Designing a minibinder against a multiubiquitin domain-containing protein

The target is a multiubiquitin domain-containing protein from Pseudomonadota, and the sequence used may be just one domain of it.

Target sequence: MMSEHAKHQTRIHIDQKAYESPNPTTGADFYDLAHLHGNHVLYREVSGDHEDELVRIDAAEIHLKEDEHFYTGKPPEWYHVVTINTDDFVVDHESMTFAEIVNLAFPQPPTGLDPKFTISFEHAESKPHHGDLPENGAITIKKNGTIIDVAHSNRS

Its binding site is made mostly of strands and loops. The binder, a helical miniprotein of 66 residues, meets it with the first and third helices.

Starting binder sequence: SEEAVNEQIDQAFFTIQRLIAQGVDDETIMATVRQEIVDAGGLSEEEQQRITRISEQFLAMIRRSQ

Here is the predicted structure of the unmutated complex.
């Protein structure tokens, strides 16, 4: 168990340069092997019609095959910052519905009344880039900079 | 600038995820992020505070998902 079988070394390629890696490895160790310390990430090349796989730095276990190819690139835009009524929110999706936006703005909605919410926005990724959001609508937000205003009133 | 703020937010998110993976506690994570924001330069005090608040919210979100 602690003898000559403790680790398996596997040859892989990152940006077409060969490395020897423990196998399995962790995300953190694989990023260190690649000398990645900034905001770039590793992708595993996947054959066929499948999208390449992001190598997560927080992966507990990564299994490698001999001569697999990886490359560095910018991270996906998974996390977005949206401003709602002057507060910043971090979300892990870009399509935001009317109901979701109301819930973020007013997590404890008014009671005893029949409130009507109205939403306006600026700098959305979707078109129109600004306007009013209908109750059955959604907008696509930018990575950062989309501004949303939510108001409420009583129904007449 | 808006570009400088966006770049530092991306860096903060990456730093947080990396340090969580290494088992670093939240206090040390945020101290590191705050220092990186200062070291980046070119950000107003208001921009630095905004990025810090966003970073705190991101860390809290990740911790809730664990």
């Amino acid at each position: 168990m602690m003898s000559e079988h403790a680790k398996h070394q596997t040859r892989i390629h990152i940006d077409q340069k060969a490395y020897e890696s423990p196998n399995p490895t962790t995300g953190a160790d694989f990023y260190d092997l690649a000398h990645l310390h900034g905001n770039h990430v590793l992708y595993r090349e996947v054959s066929g019609d499948h999208e390449d796989e992001l190598v997560r730095i927080d992966a507990a276990e990564i299994h490698l095959k001999e001569d697999e190819h990886f490359y560095t690139g910018k991270p996906p835009e998974w996390y977005h910052v949206v401003t709602i009524n002057t507060d910043d929110f971090v979300v892990d999706h870009e399509s935001m519905t009317f109901a979701e936006i109301v819930n973020l703005a007013f997590p404890q909605p008014p009671t005893g009344l029949d409130p009507k919410f109205t939403i306006s926005f600026e700098h959305a990724e979707s078109k129109p880039h600004h306007g009013d959001l209908p109750e059955n609508g959604a907008i696509t937000i930018k990575k950062n900079g989309t501004i949303i205003d939510v108001a409420h009133s009583n129904r007449s | 600038s808006e570009e400088a703020v966006n770049e530092q937010i991306d860096q903060a998110f990456f730093t947080i995820q990396r340090l969580i993976a290494q088992g670093v506690d939240d206090e040390t994570i945020m101290a590191t992020v705050r220092q990186e924001i200062v070291d980046a330069g070119g950000l107003s005090e208001e921009e630095q505070q905004r990025i810090t608040r966003i970073s705190e919210q991101f860390l809290a979100m990740i911790r809730r998902s664990q």

At the outset, the first helix lays Phe13 against target Tyr79 and Val90, and Phe14 against target Tyr31, Val41 and Ile57. The third helix runs alongside target residues Asp88 to Val90.

Every structure and binding outcome here comes from computer prediction, not from measurement. Each design is made from, and compared with, the best one so far, called the template. Substitutions are always in the binder.

Q: What happens to the starting design with p.Phe14Tyr/p.Ile54Ala?

A: It ranks far lower, and the template stays. Besides the contacts of Phe14, the template has Ile54 resting on target Val81 and Asp88. The new design cannot be placed reliably, so its contacts are unknown. Adding a hydroxyl at one nonpolar contact or shrinking the other could each be responsible.

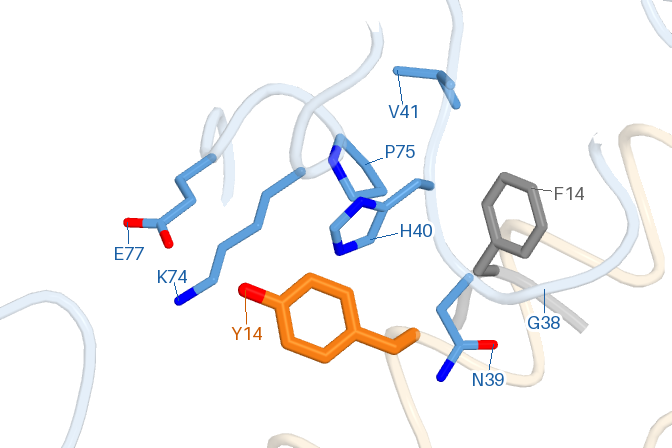
Binder p.Phe14Tyr near target Asn39, His40 and Val41, with the old side chain gray, the new one orange and target residues blue. In every panel, a dashed line is a polar contact in that particular model; the text counts only contacts that most of the models share.

Q: How does p.Asp10Tyr/p.Phe13Tyr fare?

A: The modelled interaction gets much weaker. Tyr10 lies against target Asn39 and Tyr79, but gives up the salt bridge from Asp10 to target Lys143. Tyr13 hydrogen-bonds to target Trp78 and keeps Tyr79 while leaving Val90. The new contacts apparently fail to repay these losses and others nearby.

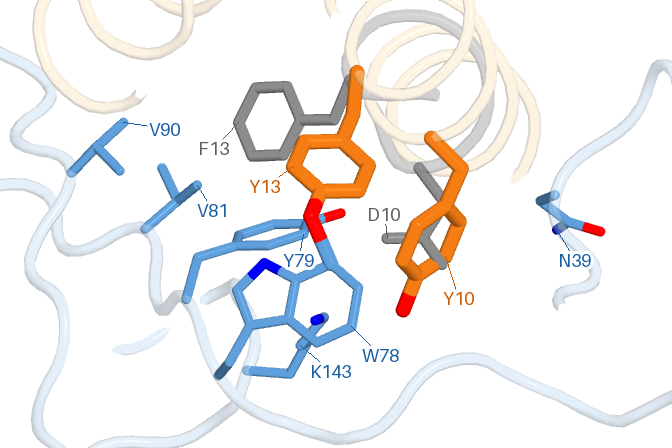
Binder p.Asp10Tyr/p.Phe13Tyr with target Asn39, Trp78, Tyr79 and Lys143.

Q: What about two small polar residues, p.Ile9Thr/p.Asp10Ser?

A: The pair is predicted to be harmful. Position 9 only grazes the target before and after, whereas uncharged Ser10 replaces the salt bridge with faint contact to target Asn39 and Lys143. The lost charge is the likelier cause, though it is not tested alone.

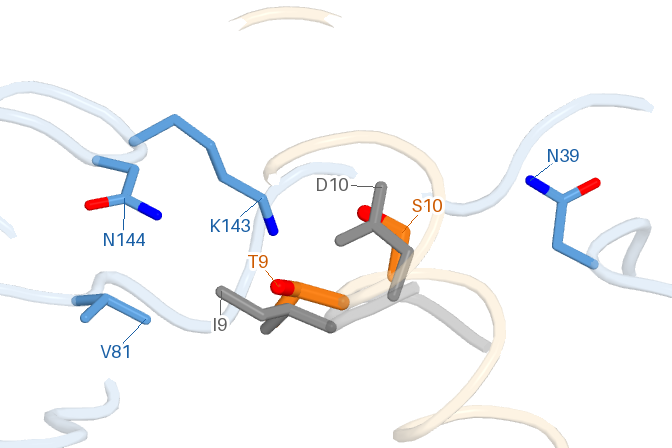
Binder p.Ile9Thr/p.Asp10Ser with target Asn39, Val81, Lys143 and Asn144.

Q: Does exchanging isomers, p.Ile54Leu, matter?

A: Yes, this is a much poorer predicted binder. Leu54 still meets target Val81 and Asp88. Elsewhere, binder Met61 leaves target Tyr79 while other contacts form, which does not readily explain so large a drop. The spot may need the particular shape of isoleucine, which branches closer to the backbone.

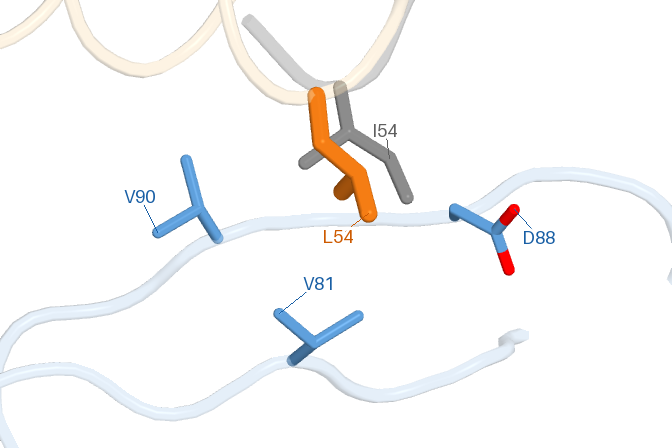
Binder p.Ile54Leu with target Val81, Asp88 and Val90.

Q: What follows from p.Phe14Leu/p.Gln17Met?

A: The design outperforms the template in silico and replaces it. Leu14 keeps target Val41, trading Tyr31 and Ile57 for Asn39 and Trp78. Gln17 only skimmed the surface, but Met17 settles against target Asp58 and Trp78. Two aliphatic side chains now share that tryptophan, a plausible source of the gain, although their contributions cannot be separated.

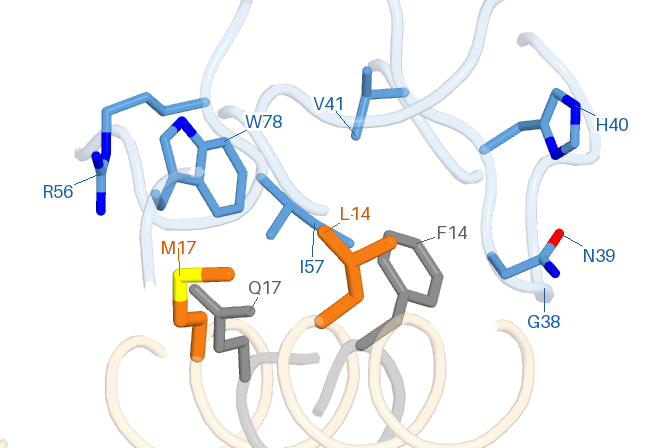
Binder p.Phe14Leu/p.Gln17Met with target Asn39, Val41, Ile57 and Trp78.

Q: What does an aromatic ring do in p.Gln11Phe?

A: It is predicted to be harmless, with no clear benefit, and the template stays. Gln11 lies on target Gly38 and Asn39, and Phe11 on His37 and Gly38, seemingly an even exchange along the same loop.

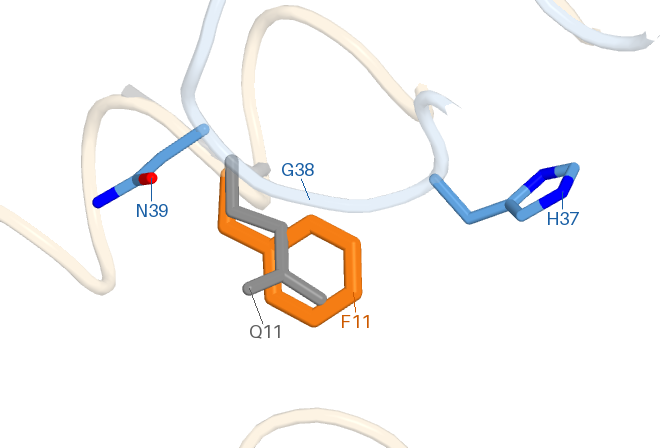
Binder p.Gln11Phe with target His37, Gly38 and Asn39.

Q: Where does p.Asn6Leu/p.Glu7Gln/p.Leu14Asn rank?

A: It ranks lower. Leu6 touches target Asn144 but cannot keep the hydrogen bond that Asn6 made, and Gln7 loses an already marginal contact. Asn14 lets go of target Asn39, Val41 and Trp78, suggesting that a polar amide suits this largely hydrophobic patch poorly, though the other substitutions may contribute.

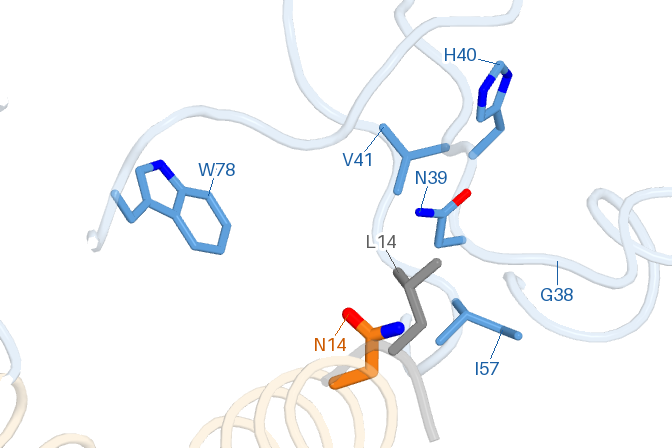
Binder p.Leu14Asn with target Asn39, Val41 and Trp78.

Q: Suppose phenylalanine returns, in p.Leu14Phe/p.Met61Ala?

A: The design underperforms badly in silico. Phe14 reaches target Tyr31, Gly38, Asn39 and Ile57 but leaves Val41 and Trp78. Ala61 seems too short to reach target Tyr79 and Val90 as methionine did. Both helices lose contacts, so neither substitution can take all the blame.

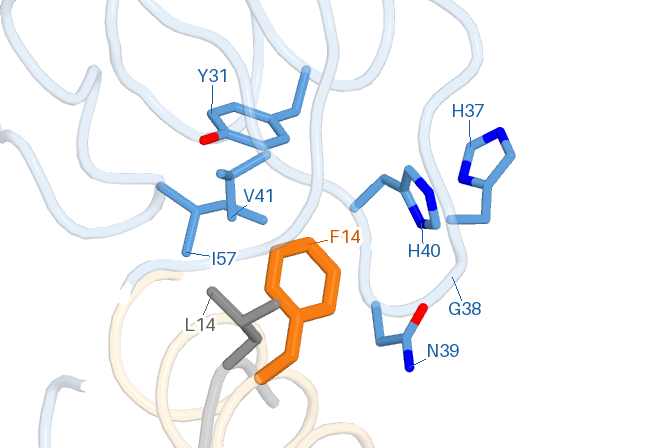
Binder p.Leu14Phe with target Tyr31, Gly38, Asn39 and Ile57.

Q: What is the effect of p.Ile9Leu/p.Leu14Arg/p.Met17Gln?

A: The modelled interaction gets far weaker. Position 9 stays peripheral, Arg14 finds no lasting partner, and Gln17 merely brushes target Pro76 and Trp78. Charged and polar groups probably cannot replace the nonpolar cover that Leu14 and Met17 give the tryptophan.

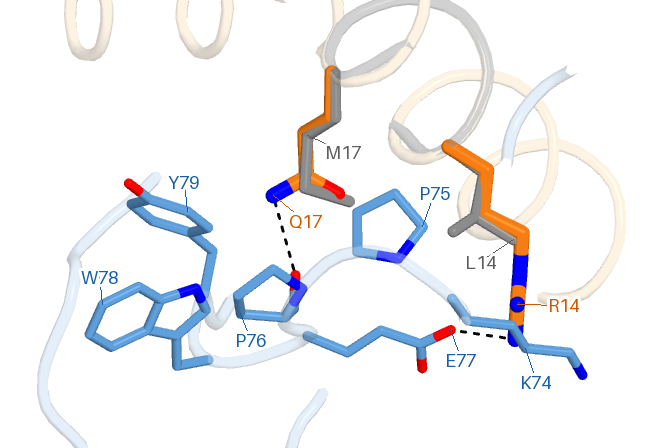
Binder p.Leu14Arg/p.Met17Gln near target Pro76, Trp78 and Tyr79, with the old binder superimposed on the new pose.

Q: On the third helix, how does p.Arg50Asn do?

A: It is predicted to be very harmful. Arg50 forms a salt bridge with target Asp88 and a hydrogen bond with target Asn144, while short, neutral Asn50 hardly reaches Asp88. Binder Asn6 and Ile54 also lose contacts with those same residues, so the arginine appears to anchor this end of the interface.

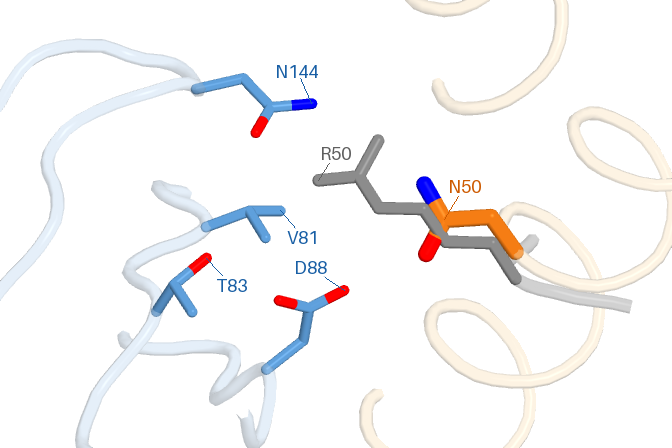
Binder p.Arg50Asn with target Asp88 and Asn144.

Q: What comes of replacing a ring with a chain, p.Phe58Met?

A: The result is a better predicted binder and becomes the template. Phe58 touches target Tyr79, whereas Met58 touches both Tyr79 and Val90. Binder Ile9 and Asp10 also engage Tyr79, the latter by a hydrogen bond, although a few contacts elsewhere lapse. Flexible methionine may let both helices fit more closely around the tyrosine.

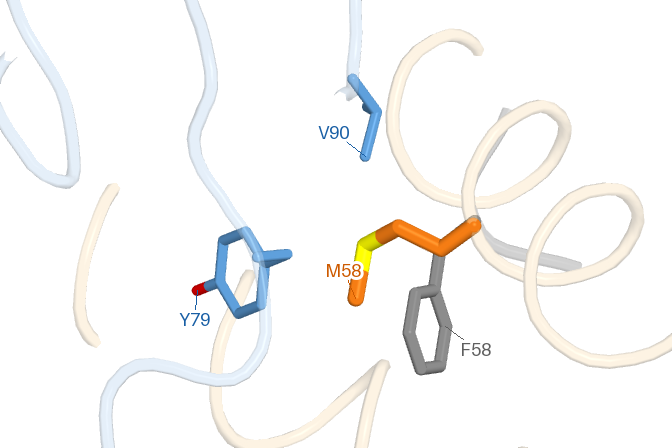
Binder p.Phe58Met with target Tyr79 and Val90.

Q: Does removing a charge with p.Glu7Gln make a difference?

A: The ranking hardly moves, and the template stays. Gln7 rests on target Asn39, which Glu7 only grazed. Neither the charge nor this extra contact seems to count for much.

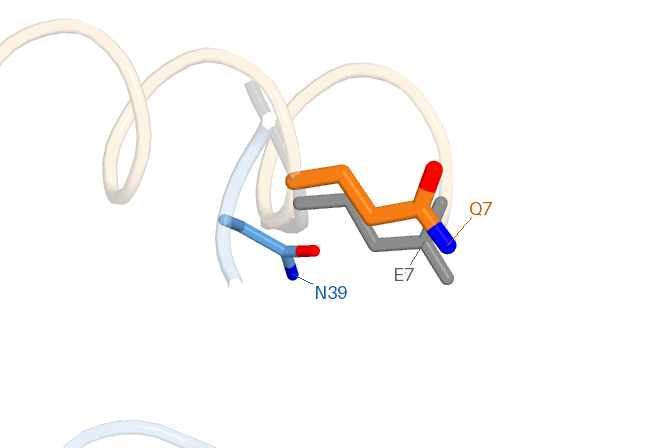
Binder p.Glu7Gln with target Asn39.

Q: How does the first helix respond to p.Ile9Phe/p.Asp10Pro/p.Phe13Pro?

A: The design ranks lower. Phe9 shifts from target Tyr79 to Val81, Lys143 and Asn144, and Pro13 still meets target Trp78 and Tyr79. Pro10 retains target Pro75 but forfeits the salt bridge to Lys143 and the hydrogen bonds to Tyr79. Proline also lacks the backbone NH a helix relies on, another possible cost.

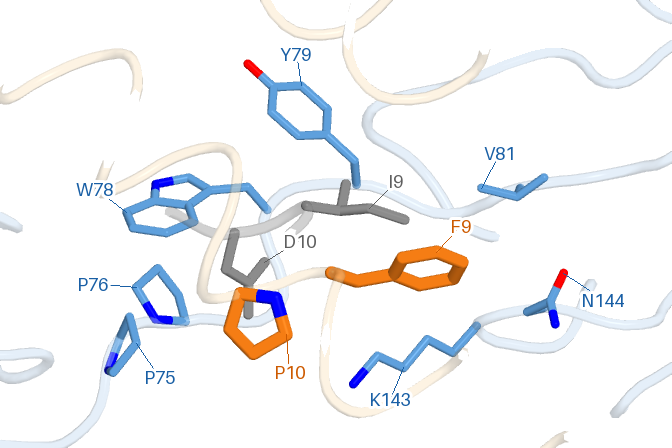
Binder p.Ile9Phe/p.Asp10Pro with target Pro75, Tyr79, Val81 and Lys143.

Q: And p.Arg18Leu/p.Ile54Met?

A: It underperforms in silico. Position 18 still contacts target Ala28 and Ile57, and position 54 still contacts target Val81, Asp88 and Val90, so the contacts offer no explanation. A need for isoleucine's shape would fit, but the loss of Arg18 may also matter.

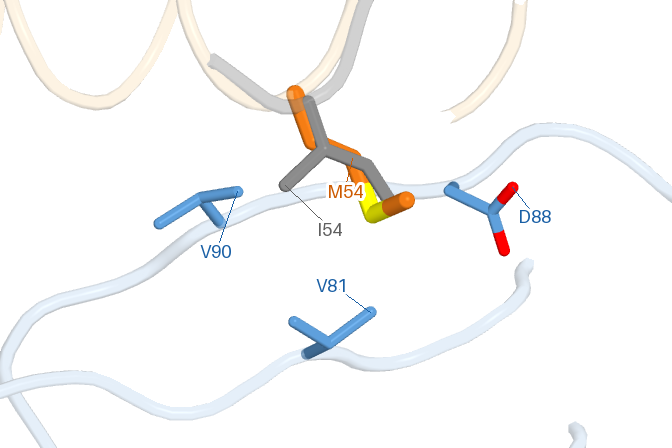
Binder p.Ile54Met with target Val81, Asp88 and Val90.

Q: How does another isomer exchange, p.Leu14Ile, compare?

A: The modelled interaction is essentially unchanged, and leucine stays. Ile14 keeps target Asn39, Val41 and Trp78 and adds Ile57. Unlike position 54, this spot appears to accept either branching pattern.

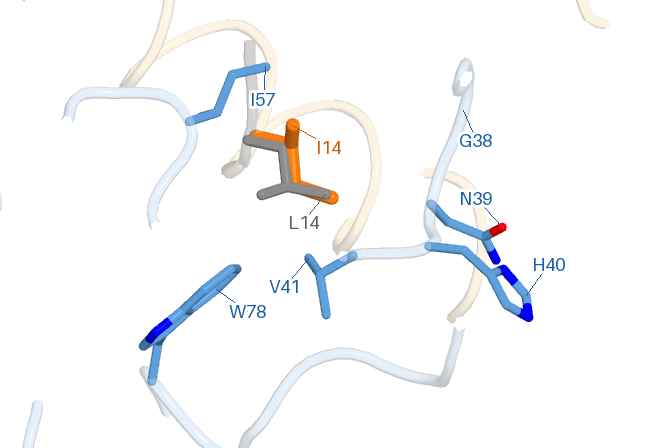
Binder p.Leu14Ile with target Asn39, Val41, Ile57 and Trp78.

Q: What does p.Glu7Asp/p.Gln11Phe/p.Leu43Phe bring?

A: The combination is predicted to be helpful and becomes the template. Phe11 spans target His37, Gly38 and Asn39, where Gln11 had only Gly38. Position 7 remains marginal, and position 43, in a binder loop, makes no stable target contact either way. The ring's wider reach may help, but p.Gln11Phe alone was neutral on an earlier template, so the credit stays with the group.

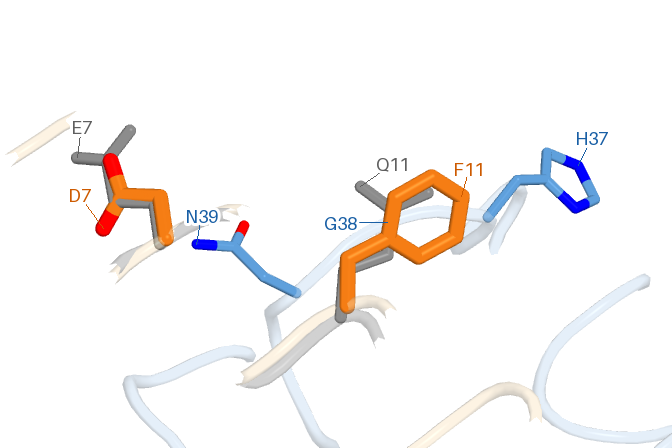
Binder p.Glu7Asp/p.Gln11Phe with target His37, Gly38 and Asn39.

Q: What happens with p.Met17Lys/p.Ile54Val?

A: This is a far poorer predicted binder. Met17 lies across target Ile57, Asp58 and Trp78, but Lys17 holds none of them, despite the aspartate's opposite charge. Val54, one carbon shorter than isoleucine, loses target Val90. Either loss of packing could account for the drop.

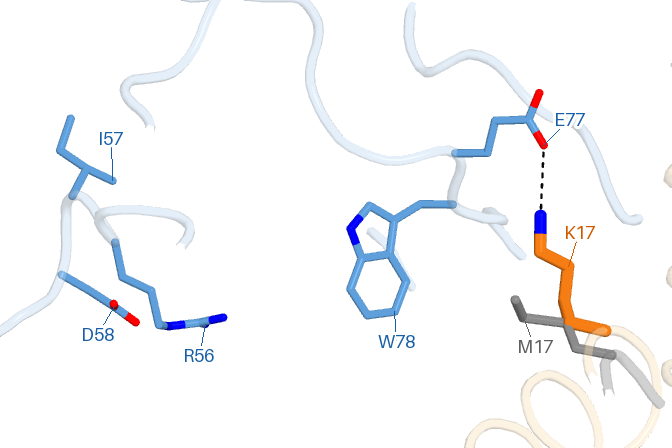
Binder p.Met17Lys with target Ile57, Asp58 and Trp78.

Q: What does trimming a side chain with p.Phe13Ala do?

A: The modelled interaction gets weaker, and the template stays. Phe13 sits against target Trp78 and Tyr79, while Ala13 scarcely reaches Tyr79. The lost aromatic packing probably outweighs a new contact between binder Met61 and target Val91.

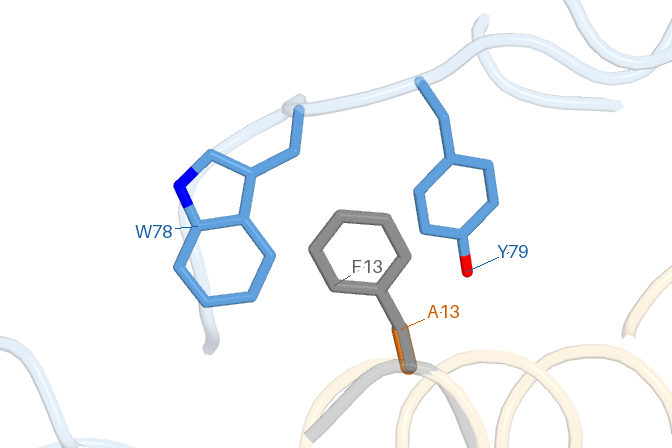
Binder p.Phe13Ala with target Trp78 and Tyr79.

The best design overall carries p.Glu7Asp/p.Gln11Phe/p.Phe14Leu/p.Gln17Met/p.Leu43Phe/p.Phe58Met. It ranks far higher than the start, and its interface is predicted with confidence.

Final binder sequence: SEEAVNDQIDFAFLTIMRLIAQGVDDETIMATVRQEIVDAGGFSEEEQQRITRISEQMLAMIRRSQ

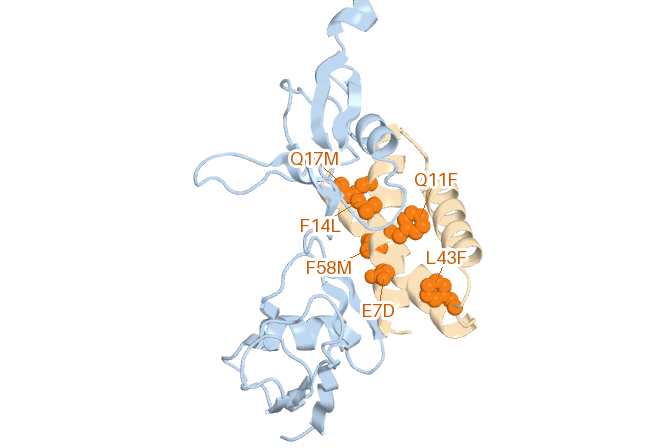
The whole final complex, with the target pale blue, the binder pale orange and side chains that differ from the start as orange spheres.

The predictions favor nonpolar cover around target Trp78 and Tyr79. On the binder's first helix, that means phenylalanine at 13, leucine or isoleucine at 14 and methionine at 17. On the third, they favor methionine over phenylalanine at 58, and isoleucine at 54 against target Val81, Asp88 and Val90. Binder Met61 also covers Val90, and Gln57, never varied, hydrogen-bonds to the target backbone.

They also favor two charge pairs: binder Arg50 with target Asp88, and binder Asp10 with target Lys143, although Asp10 is never replaced alone. Binder positions 7 and 11 look more tolerant. What the predictions argue against is breaking those pairs, shrinking Phe13, placing polar or charged side chains at 14 or 17, and replacing Ile54, even with its isomer.